User: The target is a peptidyl-prolyl cis-trans isomerase: MADTQAILKTNRGDITINLFPDHAPETVDNFTGLAEGTKSYDAGNGRTGPFYDGLGFHRVISGFMIQGGCPLGTGTGGPGYTFKDEVNSGLVFDKPYLLAMANAGPGTNGSQFFITVGATSWLNGKHTIFGEVADQAGRDVVDAIATTATGPGDRPVEPVVIESVQVVR

The starting binder is a nanobody, numbered sequentially: QVQLQESGGGLVQAGGSLRLSCAVSGITVSSADMYWYRQAPGKQRELVAIIDTDGETYYADSAKGRFTISRDNTKNTVYLQMDNLKPEDTAVYYCNADFMLLSYWGQGTQVTVSS

Structure prediction before any mutation:
């Protein structure tokens, strides 16, 4: 079976991600369905079509992670539903460049996700890991985003925008 | 309104100790993952220590064995005990709360370690 990938095409460069459908099947299905606009959602703002197009990395913390996928750009939004954690896969936050779901506690996954830039073992068992950055070019883009200048709320001073997400099967 | 206020910084000789405090209002410290970060001049901000909602603690390699994060739920305050301080620990230290998908920062407190 060919590996499923997502290519986040950003205004700072492309980030190619290997997705883990065997470890986090519901999460990968949610992410790819939102990305392609094939999953029904209610973002509370009239958004339709590919969910992540035009959204950004709105919360960036150097040495920790970059977080995006909020349809409101504030960190408070999601797709109008929540779903379960997939944290019993054996995956742990033992290396950087893992893709995981942001949440507001157990079982509150929606659309927001983050990519780590260091080991973050205190997150083990609390966030579904569902992918990893596939290559050095993508890791360099993530690092550049993670060190961008930020203002209040860890928001990039210059917006970091996900222009589109291409799912490769 | 969530507010974090650091205190306890200052000038100290190498080998000395300081205890930083982070007084928190607007949220309960046990409801958030609480962090200490530091930033030296000309360097990126770096993680120092975490205490999570379960009370479990985690430390950066540079802090292990010398620094201890703790919290006092009755005072709604997070602490960073820093022992055996080195000139390399000179930085502004920031308290941070991660609560309900949002990040809150204090203004920072300066720690200066002289040789």
């Amino acid at each position: 079976m060919a590996d499923t990938q997502a290519i986040l095409k950003t205004n700072r460069g492309d980030i190619t991600i290997n997705l883990f459908p065997d470890h986090a099947p519901e999460t990968v299905d949610n992410f790819t369905g939102l990305a392609e606009g094939t999953k029904s959602y209610d973002a509370g703002n009239g958004r339709t079509g590919p969910f992540y197009d035009g959204l950004g990395f709105h919360r960036v913390i150097s040495g920790f992670m970059i977080q995006g996928g909020c349809p409101l750009g504030t960190g408070t939004g999601g797709p109008g539903y929540t779903f379960k954690d997939e944290v019993n896969s054996g995956l742990v936050f033992d290396k950087p460049y893992l893709l995981a779901m942001a949440n507001a506690g157990p079982g509150t996954n929606g659309s927001q996700f983050f990519i780590t830039v260091g080991a973050t073992s205190w997150l083990n068992g609390k966030h579904t890991i569902f992918g990893e950055v596939a290559d050095q070019a993508g890791r360099d883009v993530v690092d550049a985003i993670a060190t961008t200048a930020t203002g209040p709320g860890d928001r990039p001073v210059e917006p970091v925008v996900i222009e589109s997400v291409q799912v490769v099967r | 309104q969530v507010q974090l206020q650091e205190s306890g910084g200052g000038l100290v000789q190498a080998g000395g100790s300081l205890r930083l405090s982070c007084a928190v209002s607007g949220i309960t410290v046990s409801s958030a993952d609480m962090y200490w970060y530091r930033q030296a001049p000309g360097k990126q901000r770096e993680l120092v220590a975490i205490i999570d909602t379960d009370g479990e603690t985690y430390y950066a390699d540079s802090a292990k064995g010398r620094f201890t994060i703790s919290r006092d739920n009755t005072k709604n305050t997070v602490y960073l005990q820093m022992d055996n301080l080195k000139p390399e620990d000179t930085a502004v230290y920031y308290c941070n709360a991660d609560f309900m998908l949002l990040s809150y920062w204090g203004q920072g407190t300066q720690v200066t370690v002289s040789s």

Where do they meet?

Reply: The binder's CDR1 and CDR2 gather around the target's helical Trp122 and nearby Lys126. CDR3 reaches the target's Arg59 and Asp154 and its loops at Gly75–Thr76 and Ala102–Ala104, while the framework covers target Ile61. All structures and binding effects here are computed, not measured.

User: What do I50L and L102M do together?

Reply: Computed binding goes down sharply. Binder Ile50 in CDR2 originally touches target Trp122, and Leu102 in CDR3 touches target Gly75 and Thr76. The variant has no reliable pose to explain the loss.

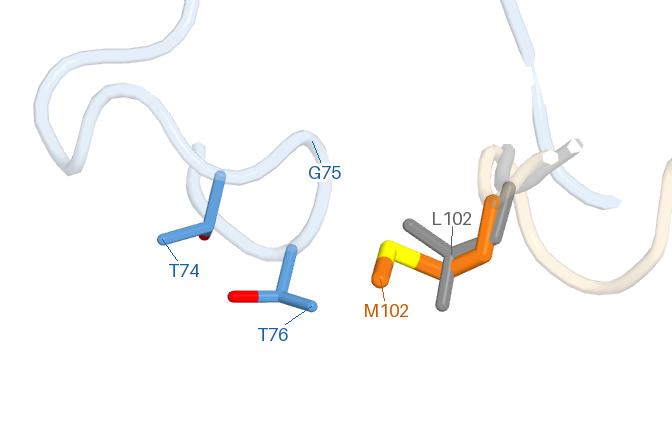
L102M near target Gly75 and Thr76, with the old side chain gray, the new orange and target residues blue. In every panel, a dashed line is a polar contact in that particular model; only those that persist from model to model count as bonds in the text.

User: And I50L alone?

Reply: It is a poorer predicted binder, with an uncertain pose. Leucine branches farther from the backbone than isoleucine, so shape probably matters beside target Trp122. The milder loss suggests L102M also hurts the pair.

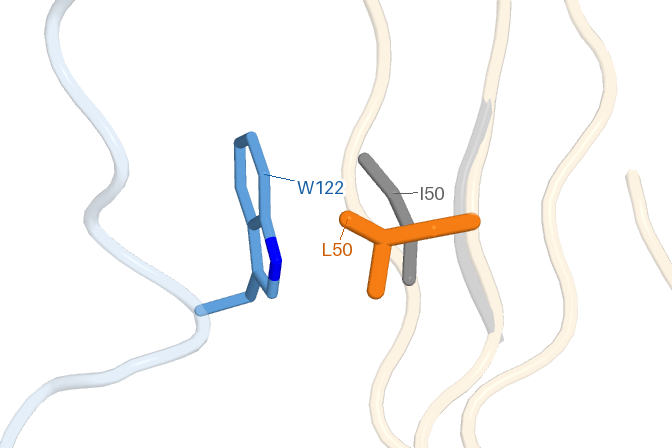
I50L laid onto the earlier pose, beside target Trp122.

User: What about L101R with S103G?

Reply: This ranks far worse. In CDR3, Leu101 originally lies against target Ala102–Ala104, while Ser103 touches target Arg59 and hydrogen-bonds to Asp154. No dependable pose emerges, and neither replacement can be blamed alone.

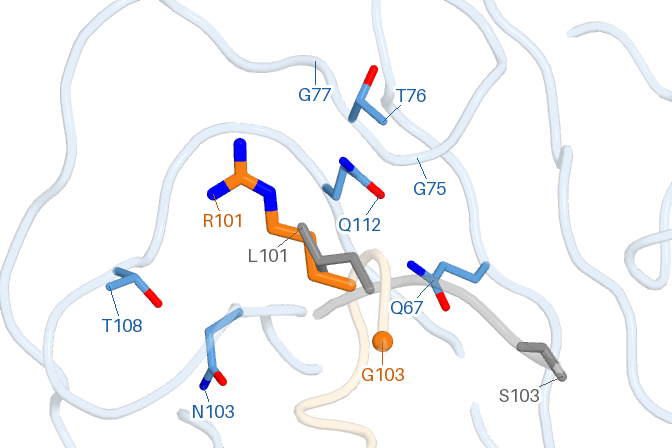
L101R and S103G, with target Gln67, Asn103 and Gln112.

User: How does L102P fare?

Reply: The modelled interface deteriorates, and its geometry is unclear. Proline shortens the side chain facing target Gly75 and Thr76 and constrains the backbone, either of which might unsettle CDR3.

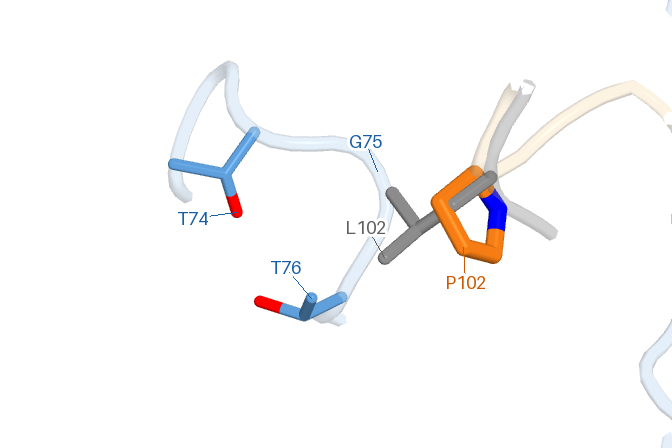
L102P laid onto the earlier pose, near target Thr74–Thr76.

User: What happens with Y35F?

Reply: Computed binding is essentially unchanged. This CDR1 ring still touches target Trp122, but loses its hydrogen bond there and its contact with Phe64. The hydroxyl seems dispensable here, though the starting sequence remains the working design.

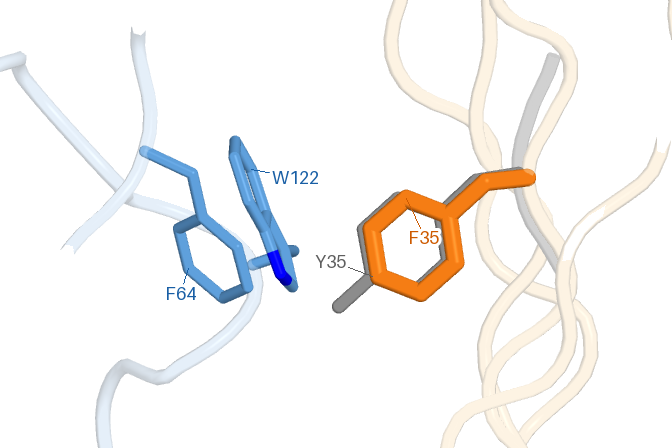
Y35F beside target Phe64 and Trp122.

User: And I50M with L102F?

Reply: The design is much less likely to bind, by the model. Both replacements stay hydrophobic, yet no trustworthy pose results. Hydrophobicity alone seems insufficient at one or both of the spots facing target Trp122 and Gly75–Thr76.

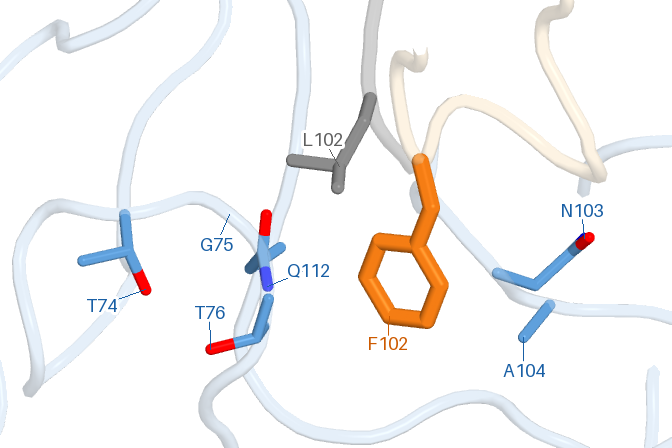
L102F near target Gly75, Thr76 and Asn103.

User: What about Y58K with S103W?

Reply: It ranks worse, and the pose changes. Binder Tyr58 in CDR2 touches target Trp122, whereas Lys58 ends up near target Arg155, a potentially repulsive pairing. Binder Trp103 trades serine's contacts for target Asn103 and Ala104, hydrogen-bonding to the former's backbone.

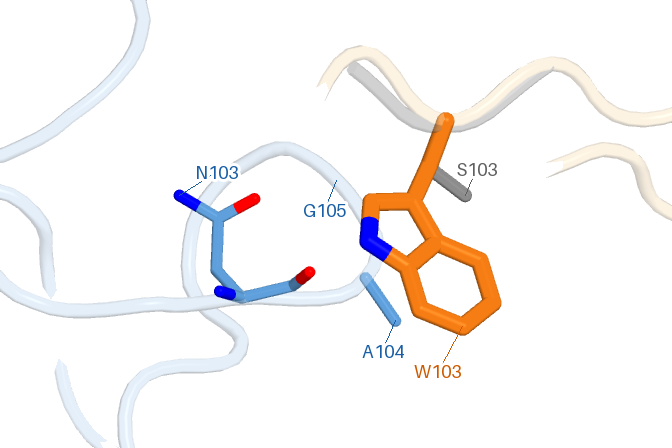
S103W near target Asn103 and Ala104, with the old binder laid onto the new pose.

User: How do D52Y and L101H fare?

Reply: They make a poorer predicted binder. Tyrosine cannot keep the salt bridge from CDR2's Asp52 to target Lys126, and histidine makes position 101 more polar. With the pose uncertain, the cause stays open.

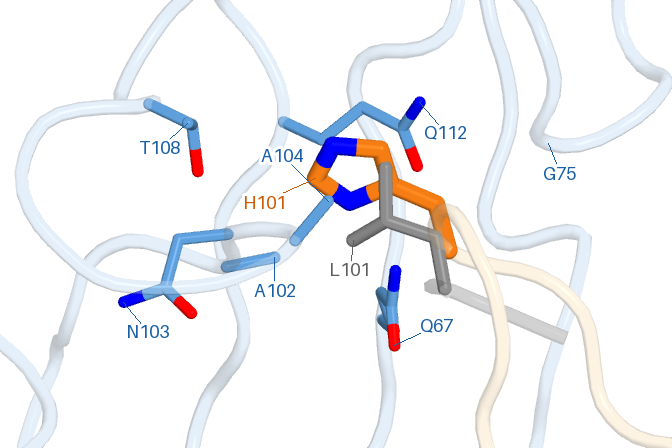
L101H near target Ala102, Asn103 and Gln112.

User: And D52Q with M100K?

Reply: The modelled interface improves, and this becomes the working design. Binder Gln52 exchanges the salt bridge for a hydrogen bond to target Lys126, touches Trp122 and hydrogen-bonds to its backbone. In CDR3, Lys100 rests against target Ala104, which methionine only grazes. Either could supply the gain, despite binder Tyr35 losing its packing with target Phe64.

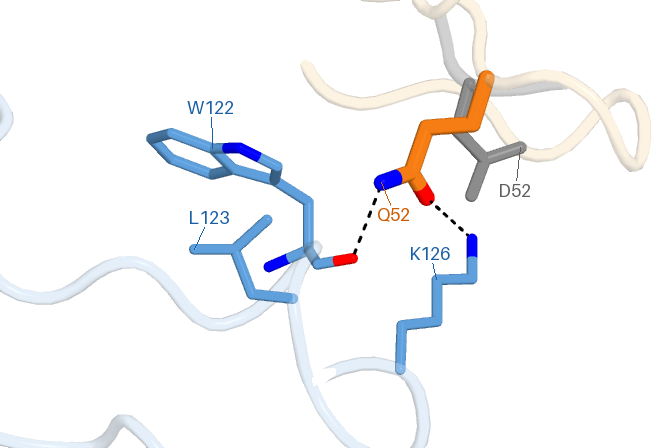
D52Q beside target Trp122, Leu123 and Lys126.

User: What does Y58L do?

Reply: Computed binding drops steeply. Leucine keeps the contact with target Trp122 but loses Ser121. Elsewhere, binder Asp54 loses its salt bridge to target Lys126, although binder Gln44 gains a hydrogen bond to target Ser62. Tyrosine's broad ring probably covers this helix better.

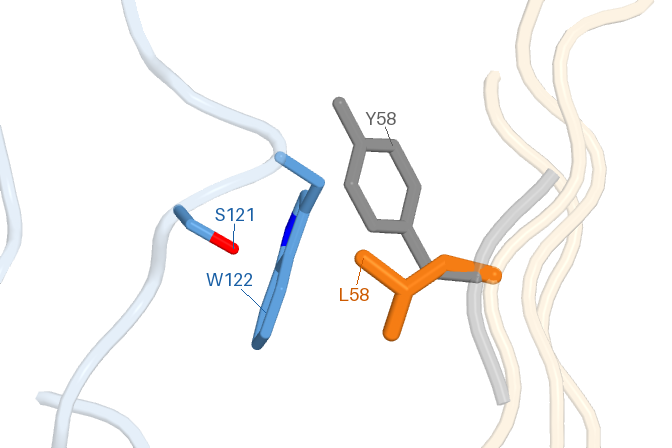
Y58L beside target Ser121 and Trp122.

User: What about L101F with S103V?

Reply: This ranks much worse, without a credible pose. Phenylalanine adds bulk where leucine meets target Ala102 and Asn103, and valine lacks the hydroxyl serine offers target Asp154. Their effects cannot be separated.

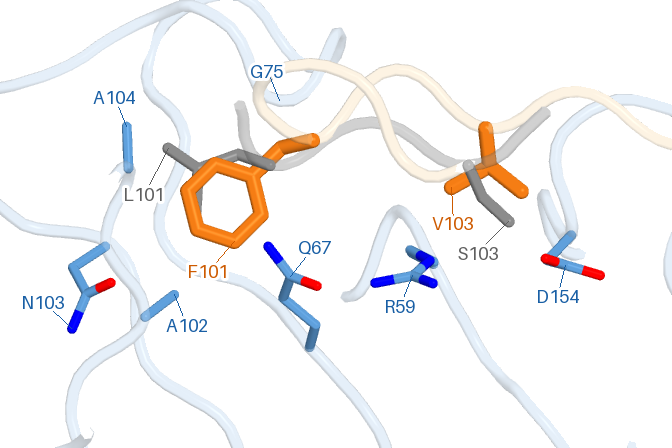
L101F and S103V, with target Arg59, Asn103 and Asp154.

User: And Y35N with L101V?

Reply: It is a far poorer predicted binder. Both side chains shrink: Tyr35, which currently only brushes target Phe64 and Trp122, and Leu101, against target Ala102 and Asn103. Lost packing is plausible, but the pose is too uncertain to tell.

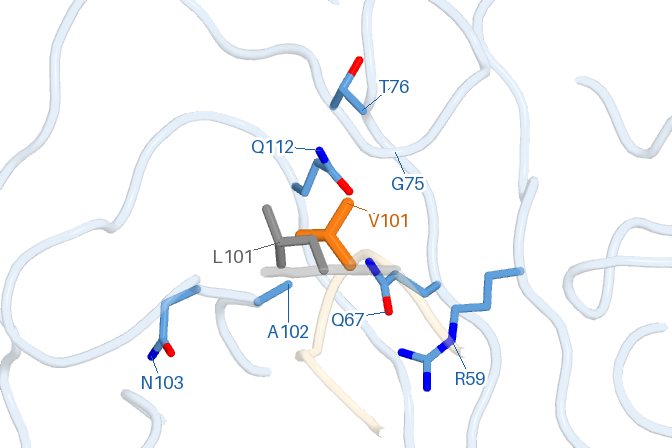
L101V laid onto the earlier pose, near target Ala102 and Asn103.

User: How do Q52I and S103G fare?

Reply: Computed binding goes up, and both join the working design. Binder Ile52 gives up glutamine's hydrogen bonds but keeps nonpolar contact with target Trp122. Gly103 loses the bond to target Asp154 and hardly reaches Arg59. Binder Asp33 takes over from Asp54 in pairing with target Lys126, while binder Tyr35 and Gln44 regain target Phe64 and Ser62, respectively.

Neither replacement earns sole credit, but glycine's acceptability here points to arginine as the likelier problem in L101R with S103G.

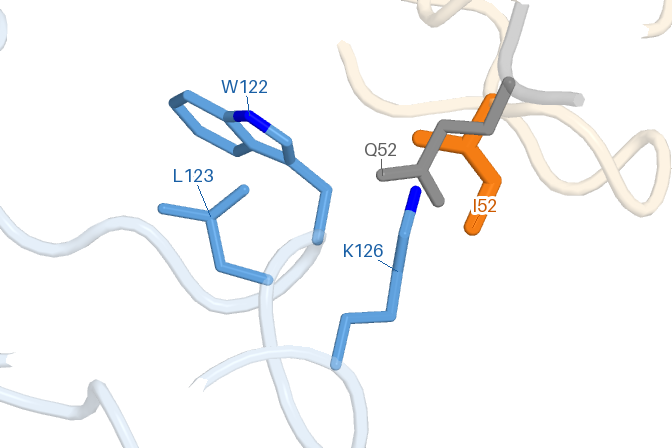
Q52I beside target Trp122, Leu123 and Lys126.

User: What happens with D33F?

Reply: The design is more likely to bind, by the model, and Phe33 is carried forward. This CDR1 position swaps its salt bridge with target Lys126 for a ring against Trp122, Leu123 and Lys126. Covering that largely nonpolar patch apparently outweighs an ion pair.

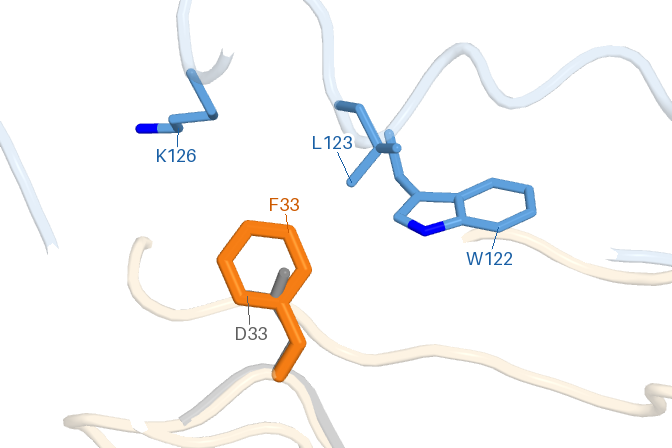
D33F beside target Trp122, Leu123 and Lys126.

User: And T53Y with G103E?

Reply: The modelled interface deteriorates badly despite added contacts. In CDR2, Tyr53 leans on target Lys126, which threonine only skims, and Tyr58 gains target Ser121. Binder Glu103 forms a salt bridge with target Arg59 but also crowds the negative Asp154. Repulsion may contribute, though Tyr53 could too.

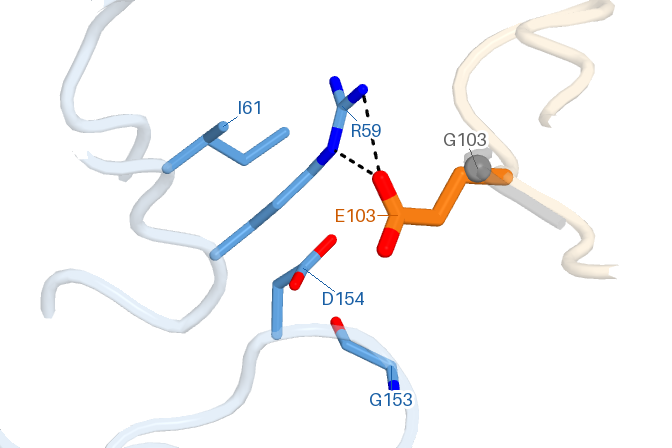
G103E among target Arg59, Ile61 and Asp154.

User: What does Y35F do in this background?

Reply: It ranks worse. The ring still meets target Trp122, but the hydrogen bond goes. Since the same replacement is neutral in the starting design, the hydroxyl's value seems to depend on its neighbors.

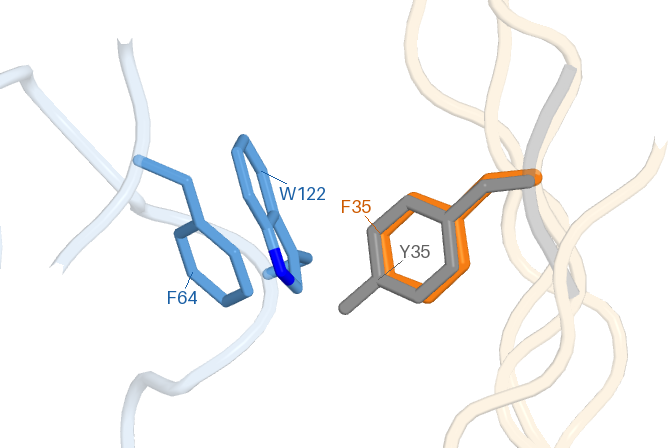
Y35F near target Phe64 and Trp122.

User: What about L101W with G103W?

Reply: Computed binding falls sharply. Binder Trp101 leaves target Ala104 and Gln112, reaches Gln67, Phe114 and His127, and hydrogen-bonds through its backbone to Arg59. Binder Trp103 covers target Arg59, Ile61 and Phe64. However, binder Asp98 loses its salt bridge to Arg59, suggesting the bulky rings disrupt CDR3's arrangement.

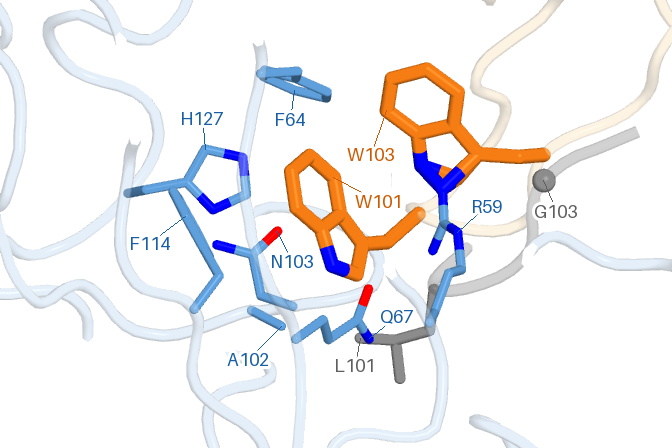
L101W and G103W among target Arg59, Phe64, Phe114 and His127.

User: And E56D?

Reply: It ranks about the same and is not kept. Neither acid at this CDR2 position makes lasting contact with the target, so shortening it plausibly matters little.

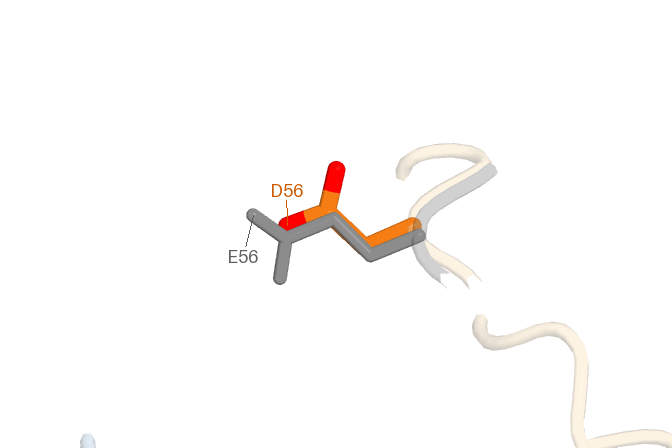
E56D, with no target residue close enough to draw.

User: Which design is best overall, and what does this target want?

Reply: The best carries D33F, D52I, M100K and S103G. It is a far better predicted binder than the start, with a confidently modelled interface: QVQLQESGGGLVQAGGSLRLSCAVSGITVSSAFMYWYRQAPGKQRELVAIIITDGETYYADSAKGRFTISRDNTKNTVYLQMDNLKPEDTAVYYCNADFKLLGYWGQGTQVTVSS

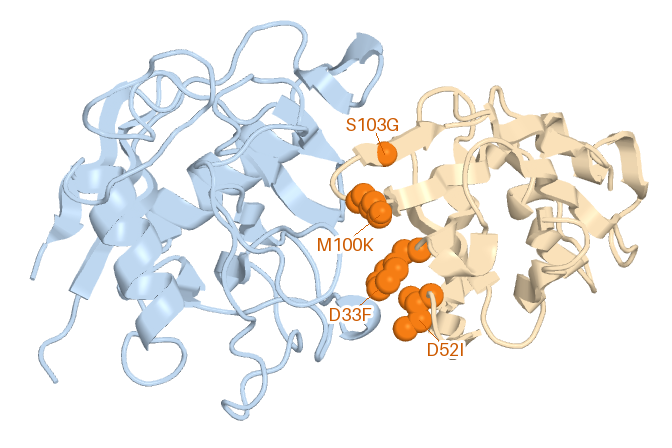
The final complex, with the target pale blue, the binder pale orange and changed side chains as orange spheres.

The predictions favor surrounding target Trp122 with aromatic and aliphatic side chains: binder Phe33, Tyr35, Leu47, Ile50, Ile52 and Tyr58. Phe33 is the only gain traced to a single replacement. Shape seems to matter at 50 and 58, where leucine is poorer, and Tyr35 is best left with its hydroxyl.

In CDR3, they favor Asp98 paired with target Arg59, Lys100 against Ala104, and leucines at binder 101 and 102 against the target's loops. Every design altering either leucine ranks worse, though usually alongside another replacement. Binder position 103 appears to suit a small residue. The framework's Tyr37, Gln44 and Trp105 meet target Ile61, Ser62 and Asp154, respectively, but are not varied.

The predictions argue against enlarging positions 101 to 103, placing an acid beside target Asp154, or adding contacts at the expense of the Arg59 salt bridge.